Biochemist: The target is a DUF488 domain-containing protein from Deltaproteobacteria bacterium ADurb.BinA179: MPSVTATQSPIITAPLSASRHVRCDQKWLITRQGIESKELIWVPALAPSERLFKRYLGEWKGRDVEKYWPIYVEFFEEELKTKEKLDALRELWHLSSSGISVGLFCYCSSPLHCHRSLIGNFLKNHGATITEYRNLSMMMRHFQ

The starting binder is a nanobody, numbered sequentially along its chain: EVQLVESGGGLVQAGGSLRLSCVASGITIEDNFLAWYRQPPGNERDWVATIVGRNPDYADSVKGRFTVSRDNAKNTLYLQMNSLEPEDTATYYCWDYQEDIWGQGTLVTVSS

Structural biologist: All the structures and binding outcomes we discuss are computed predictions rather than measurements.

Biochemist: What does the first trial, Tyr97Val in the binder's CDR3, do?

Structural biologist: Predicted binding is far weaker. Tyr97 rests against the target's Phe53, Tyr56, Tyr107 and Cys108, whereas the valine variant cannot be placed reliably. Valine may be too short to reach this largely aromatic patch.

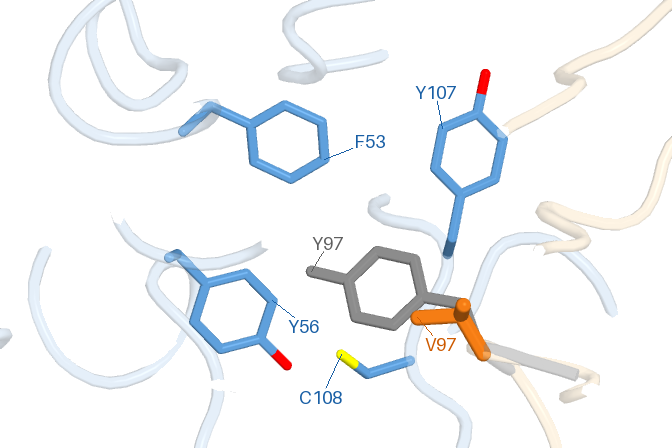
Tyr97Val is overlaid on the earlier pose, with the old side chain gray, the new one orange, and target Phe53, Tyr56, Tyr107 and Cys108 blue. Each close-up shows one of several predicted models, with close polar atoms joined by dashes; some don't hold up in repeat predictions, and the text doesn't count them.

Biochemist: And Glu99Ile, in the same loop?

Structural biologist: It also makes predicted binding much weaker. Glu99 hydrogen-bonds to target Ser109 and forms a salt bridge with target Arg141. Isoleucine's side chain can do neither, which may explain why no convincing complex emerges.

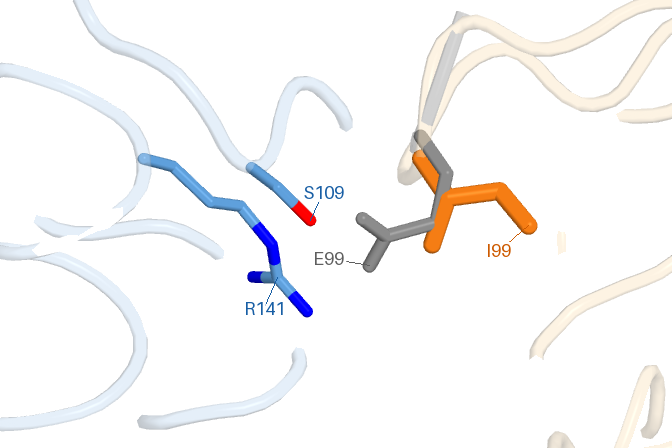
Glu99Ile is overlaid on the earlier pose beside target Ser109 and Arg141.

Biochemist: What about Phe33Asp in CDR1 together with Tyr97Phe?

Structural biologist: Predicted binding is far weaker, and the binder's placement is uncertain. Phe33 originally touches the target's Gln33, Phe53 and Tyr107. Putting a charge against those rings could be costly, but position 97 also loses its hydroxyl, so the effects cannot be separated.

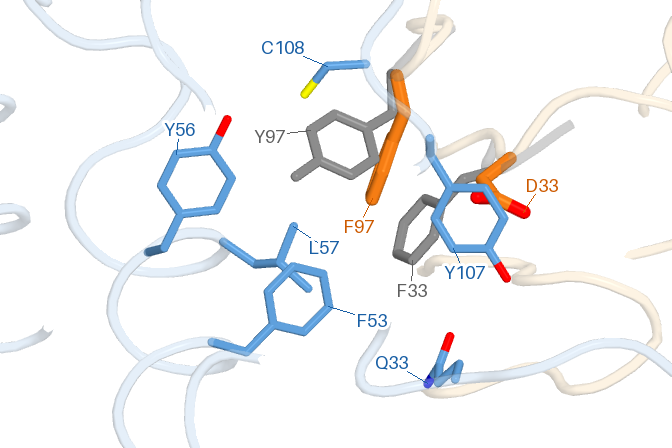
Phe33Asp and Tyr97Phe are overlaid on the earlier pose near target Gln33, Phe53, Tyr56 and Tyr107.

Biochemist: How does Tyr97Ile with Gln98Ser fare?

Structural biologist: The pair gives much weaker predicted binding. Gln98 lies against target Tyr107, and its backbone hydrogen-bonds to target Ser109. Shortening both CDR3 side chains probably removes packing, though there is no reliable new structure to inspect.

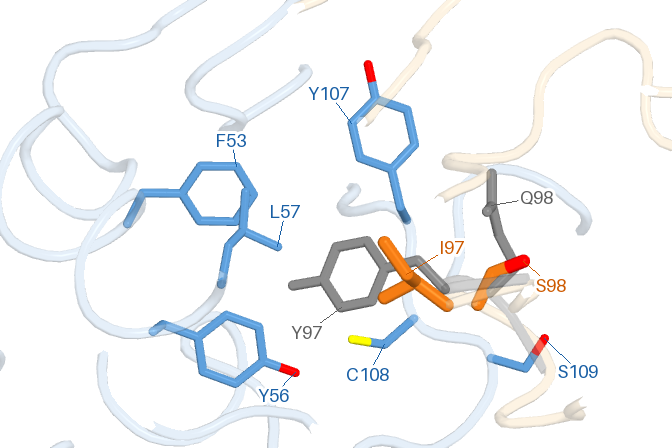
Tyr97Ile and Gln98Ser are overlaid on the earlier pose near target Tyr56, Tyr107, Cys108 and Ser109.

Biochemist: What happens with Gln98Asn?

Structural biologist: Predicted binding is stronger, so this replaces the starting sequence as the best design so far. Asn98 keeps glutamine's contacts with target Tyr107 and Ser109 and adds a hydrogen bond to the Tyr107 backbone. Being one methylene shorter seems to position the amide for that bond.

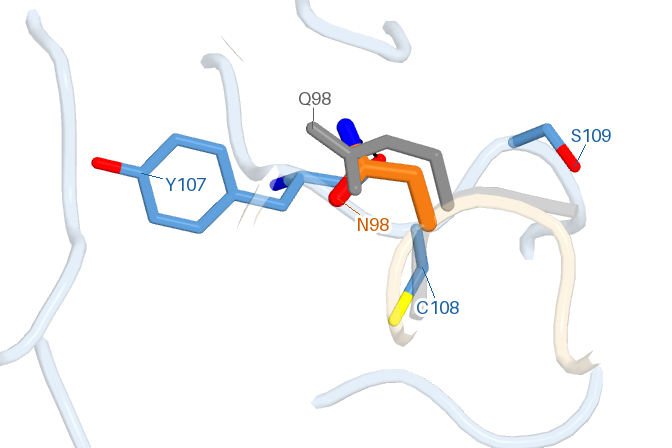
Gln98Asn is shown with target Tyr107, Cys108 and Ser109.

Biochemist: With Asn98 carried forward, what do Asp31Leu in CDR1 and Tyr97Lys do?

Structural biologist: Together they give stronger predicted binding, and both join the best design so far. Leu31 touches target Ile35, as aspartate did, and may better suit that nonpolar neighbour. Lys97 gives up tyrosine's packing against target Tyr56 and Tyr107, but still meets Cys108 and now hydrogen-bonds to Tyr56. Reach may therefore matter more than a ring here, although neither mutation can be credited alone.

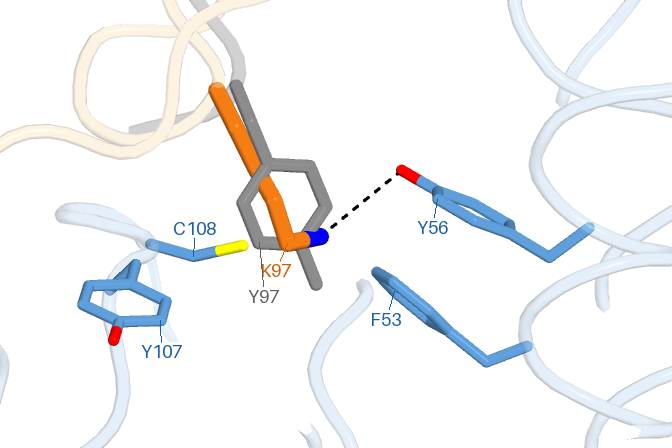
Tyr97Lys is shown among target Phe53, Tyr56, Tyr107 and Cys108.

Biochemist: How about Asn55Ile in CDR2 with Asn98Ser?

Structural biologist: Against the best design so far, predicted binding is far weaker, with no dependable docking arrangement. Asn55 only grazes the target's Gln33 and Gly34, while Asn98 bonds to the backbone of target Tyr107. Serine may fall short of that backbone, but the isoleucine could contribute too.

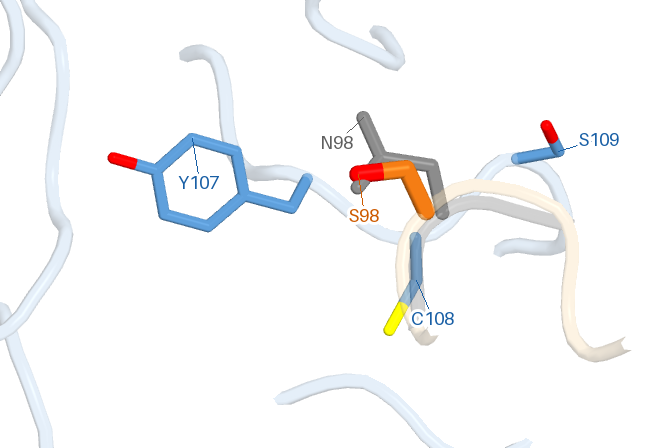
Asn98Ser is overlaid on the earlier pose beside target Tyr107, Cys108 and Ser109.

Biochemist: What does Phe33Trp do in the binder?

Structural biologist: Predicted binding becomes much weaker. Tryptophan meets target Phe53 and Tyr107 just as phenylalanine does, so the contacts don't explain the loss. The larger ring may fit less comfortably.

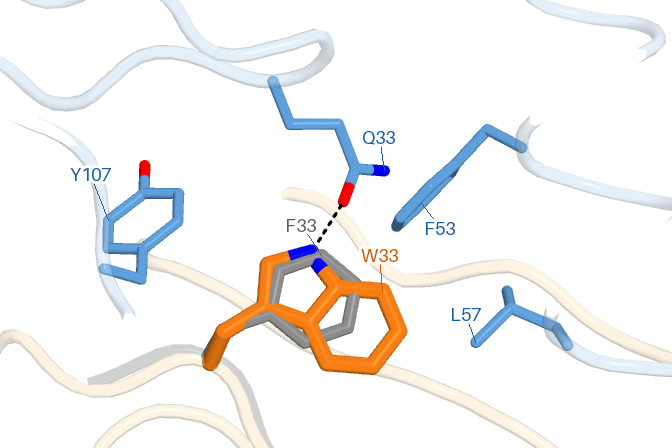
Phe33Trp is shown with target Gln33, Phe53, Leu57 and Tyr107.

Biochemist: And Asp57Phe in CDR2, combined with Lys97Tyr?

Structural biologist: That trial has far weaker predicted binding and no trustworthy placement. Asp57 forms a salt bridge with target Lys54, though it also sits near the negatively charged target Glu50. Phenylalanine cannot make that bridge, and the reversion removes the lysine that bonds to target Tyr56. Since earlier designs accommodate Tyr97, I suspect position 57 contributes, but this trial doesn't isolate it.

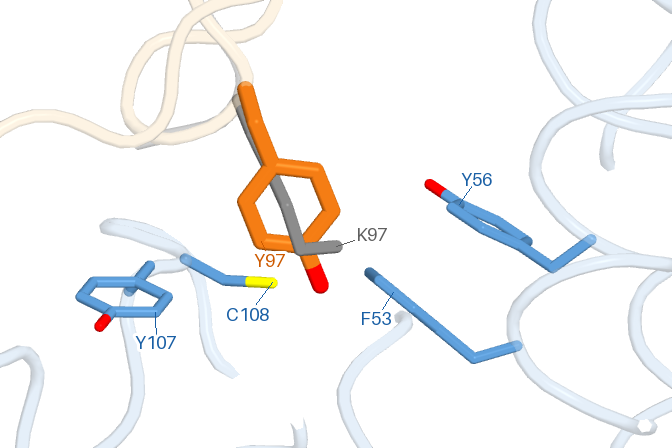
Lys97Tyr is shown with target Phe53, Tyr56, Tyr107 and Cys108.

Biochemist: What comes of Asp57Leu with Asp100Glu in CDR3?

Structural biologist: Again, predicted binding is much weaker. Leu57 exchanges the bridge to target Lys54 for contact with target Gln33 and Phe53. Glu100 only brushes target Lys61, with which Asp100 forms a salt bridge.

Elsewhere, binder Phe33 gains contact with target Gln33 and Leu57, binder Thr50 hydrogen-bonds to that Gln33, and binder Trp47 loses contact with target Lys54. The new contacts apparently cannot compensate for the lost charge pairs.

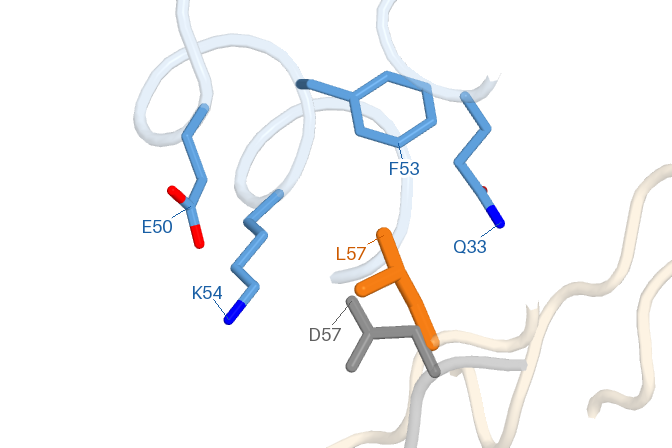
Asp57Leu is shown with target Gln33, Glu50, Phe53 and Lys54.

Biochemist: What about Asn98Asp?

Structural biologist: It leaves predicted binding far weaker, and the complex uncertain. Aspartate is nearly the same shape as asparagine, but is charged and lacks the amide's hydrogen-bond donor. That suggests the backbone of target Tyr107, which Asn98 bonds to, suits a neutral donor.

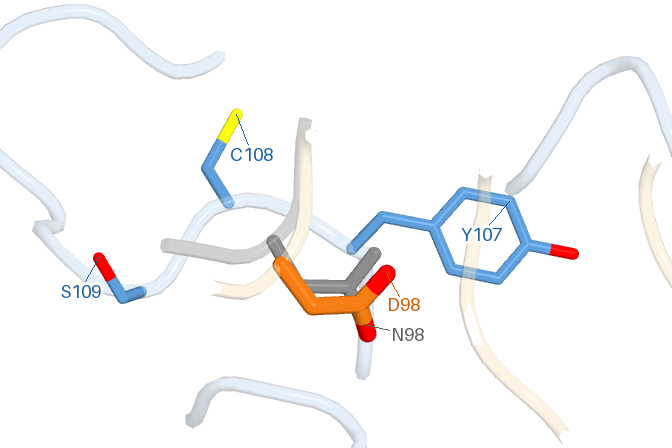
Asn98Asp is shown with target Tyr107, Cys108 and Ser109.

Biochemist: How does the binder respond to Phe33Val plus Thr50Gln in CDR2?

Structural biologist: Its predicted binding is much weaker, and its new contacts are unclear. Valine probably cannot cover target Phe53 and Tyr107 as phenylalanine does, and glutamine may crowd the spot where Thr50 meets target Leu57. Either or both could be responsible.

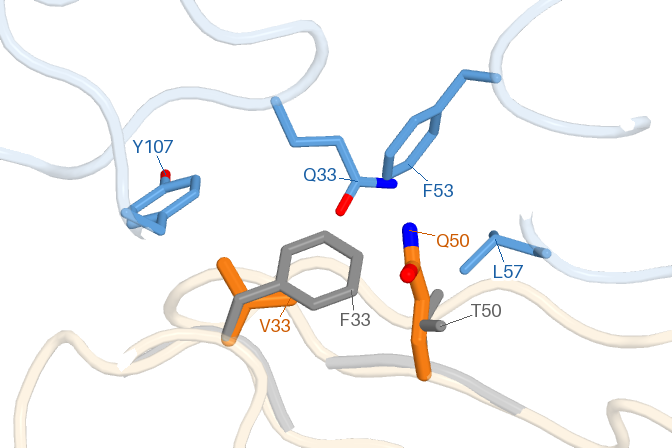
Phe33Val and Thr50Gln are overlaid on the earlier pose near target Phe53, Leu57 and Tyr107.

Biochemist: And Phe33Asn by itself?

Structural biologist: Far weaker predicted binding follows, without a credible bound structure. A small polar amide seems a poor substitute for a phenyl ring against target Phe53 and Tyr107.

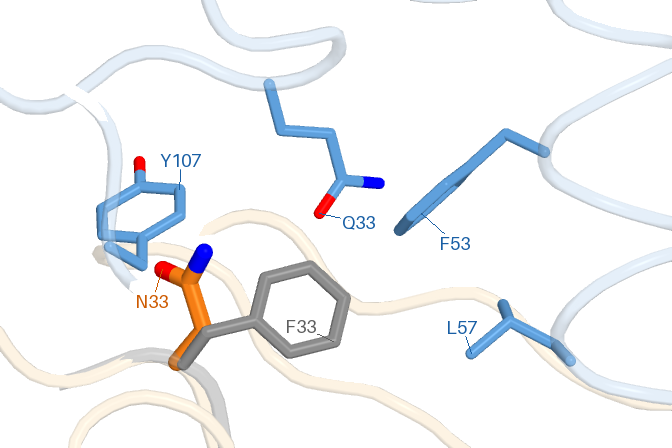
Phe33Asn is overlaid on the earlier pose near target Phe53, Leu57 and Tyr107.

Biochemist: What does Phe33Tyr give?

Structural biologist: Predicted binding is weaker, though the drop is smaller than with tryptophan or asparagine. Tyrosine retains the contacts with target Phe53 and Tyr107, so they offer no explanation. Perhaps its hydroxyl is awkward to accommodate.

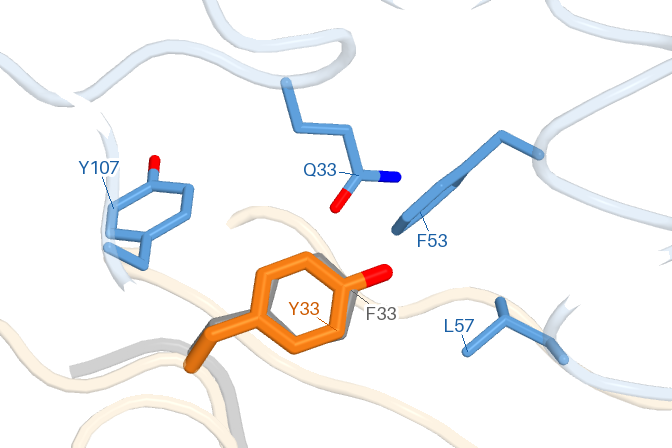
Phe33Tyr is shown with target Gln33, Phe53, Leu57 and Tyr107.

Biochemist: How does Asp100Leu fare?

Structural biologist: Predicted binding is far weaker, and the binder has no reliable position. Leucine cannot replace aspartate's salt bridge with target Lys61. Alongside the glutamate variant, which carries another mutation, this hints that both charge and length matter.

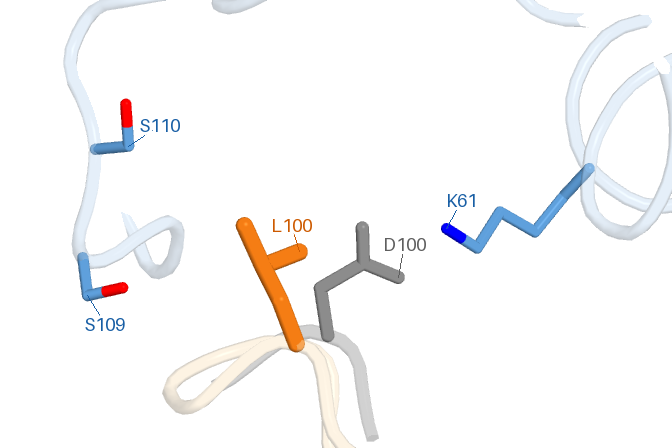
Asp100Leu is overlaid on the earlier pose near target Lys61, Ser109 and Ser110.

Biochemist: Which design is best overall?

Structural biologist: The one carrying Asp31Leu, Tyr97Lys and Gln98Asn, whose predicted binding is far stronger than the starting design's: EVQLVESGGGLVQAGGSLRLSCVASGITIELNFLAWYRQPPGNERDWVATIVGRNPDYADSVKGRFTVSRDNAKNTLYLQMNSLEPEDTATYYCWDKNEDIWGQGTLVTVSS

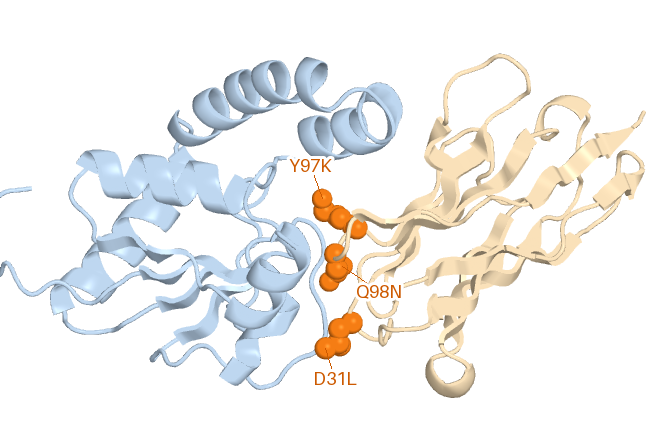
The final complex is shown with the target pale blue, the binder pale orange and the mutated side chains as orange spheres.

Biochemist: So what does this target want from a binder?

Structural biologist: The predictions favor a CDR3 with well-placed polar groups. That means Asn98 against the target's Tyr107 to Ser109 loop, Glu99 bonding to target Ser109, and Asp100 paired with target Lys61. Binder position 97 appears to need reach, with lysine favored in combination with Leu31 against target Ile35.

They also favor phenylalanine at binder position 33, against target Phe53 and Tyr107, and probably Asp57 opposite target Lys54. The binder's framework, never mutated here, contributes as well: Tyr37 and Trp47 meet target Leu57, Trp102 meets target Lys61, and Glu44 and Asp46 pair with target Arg63.

The predictions argue against shrinking, enlarging or adding polarity to binder Phe33, putting a short branched residue at 97 or a negative charge at 98, and replacing the acids at 99, 100 and probably 57 with hydrophobic side chains.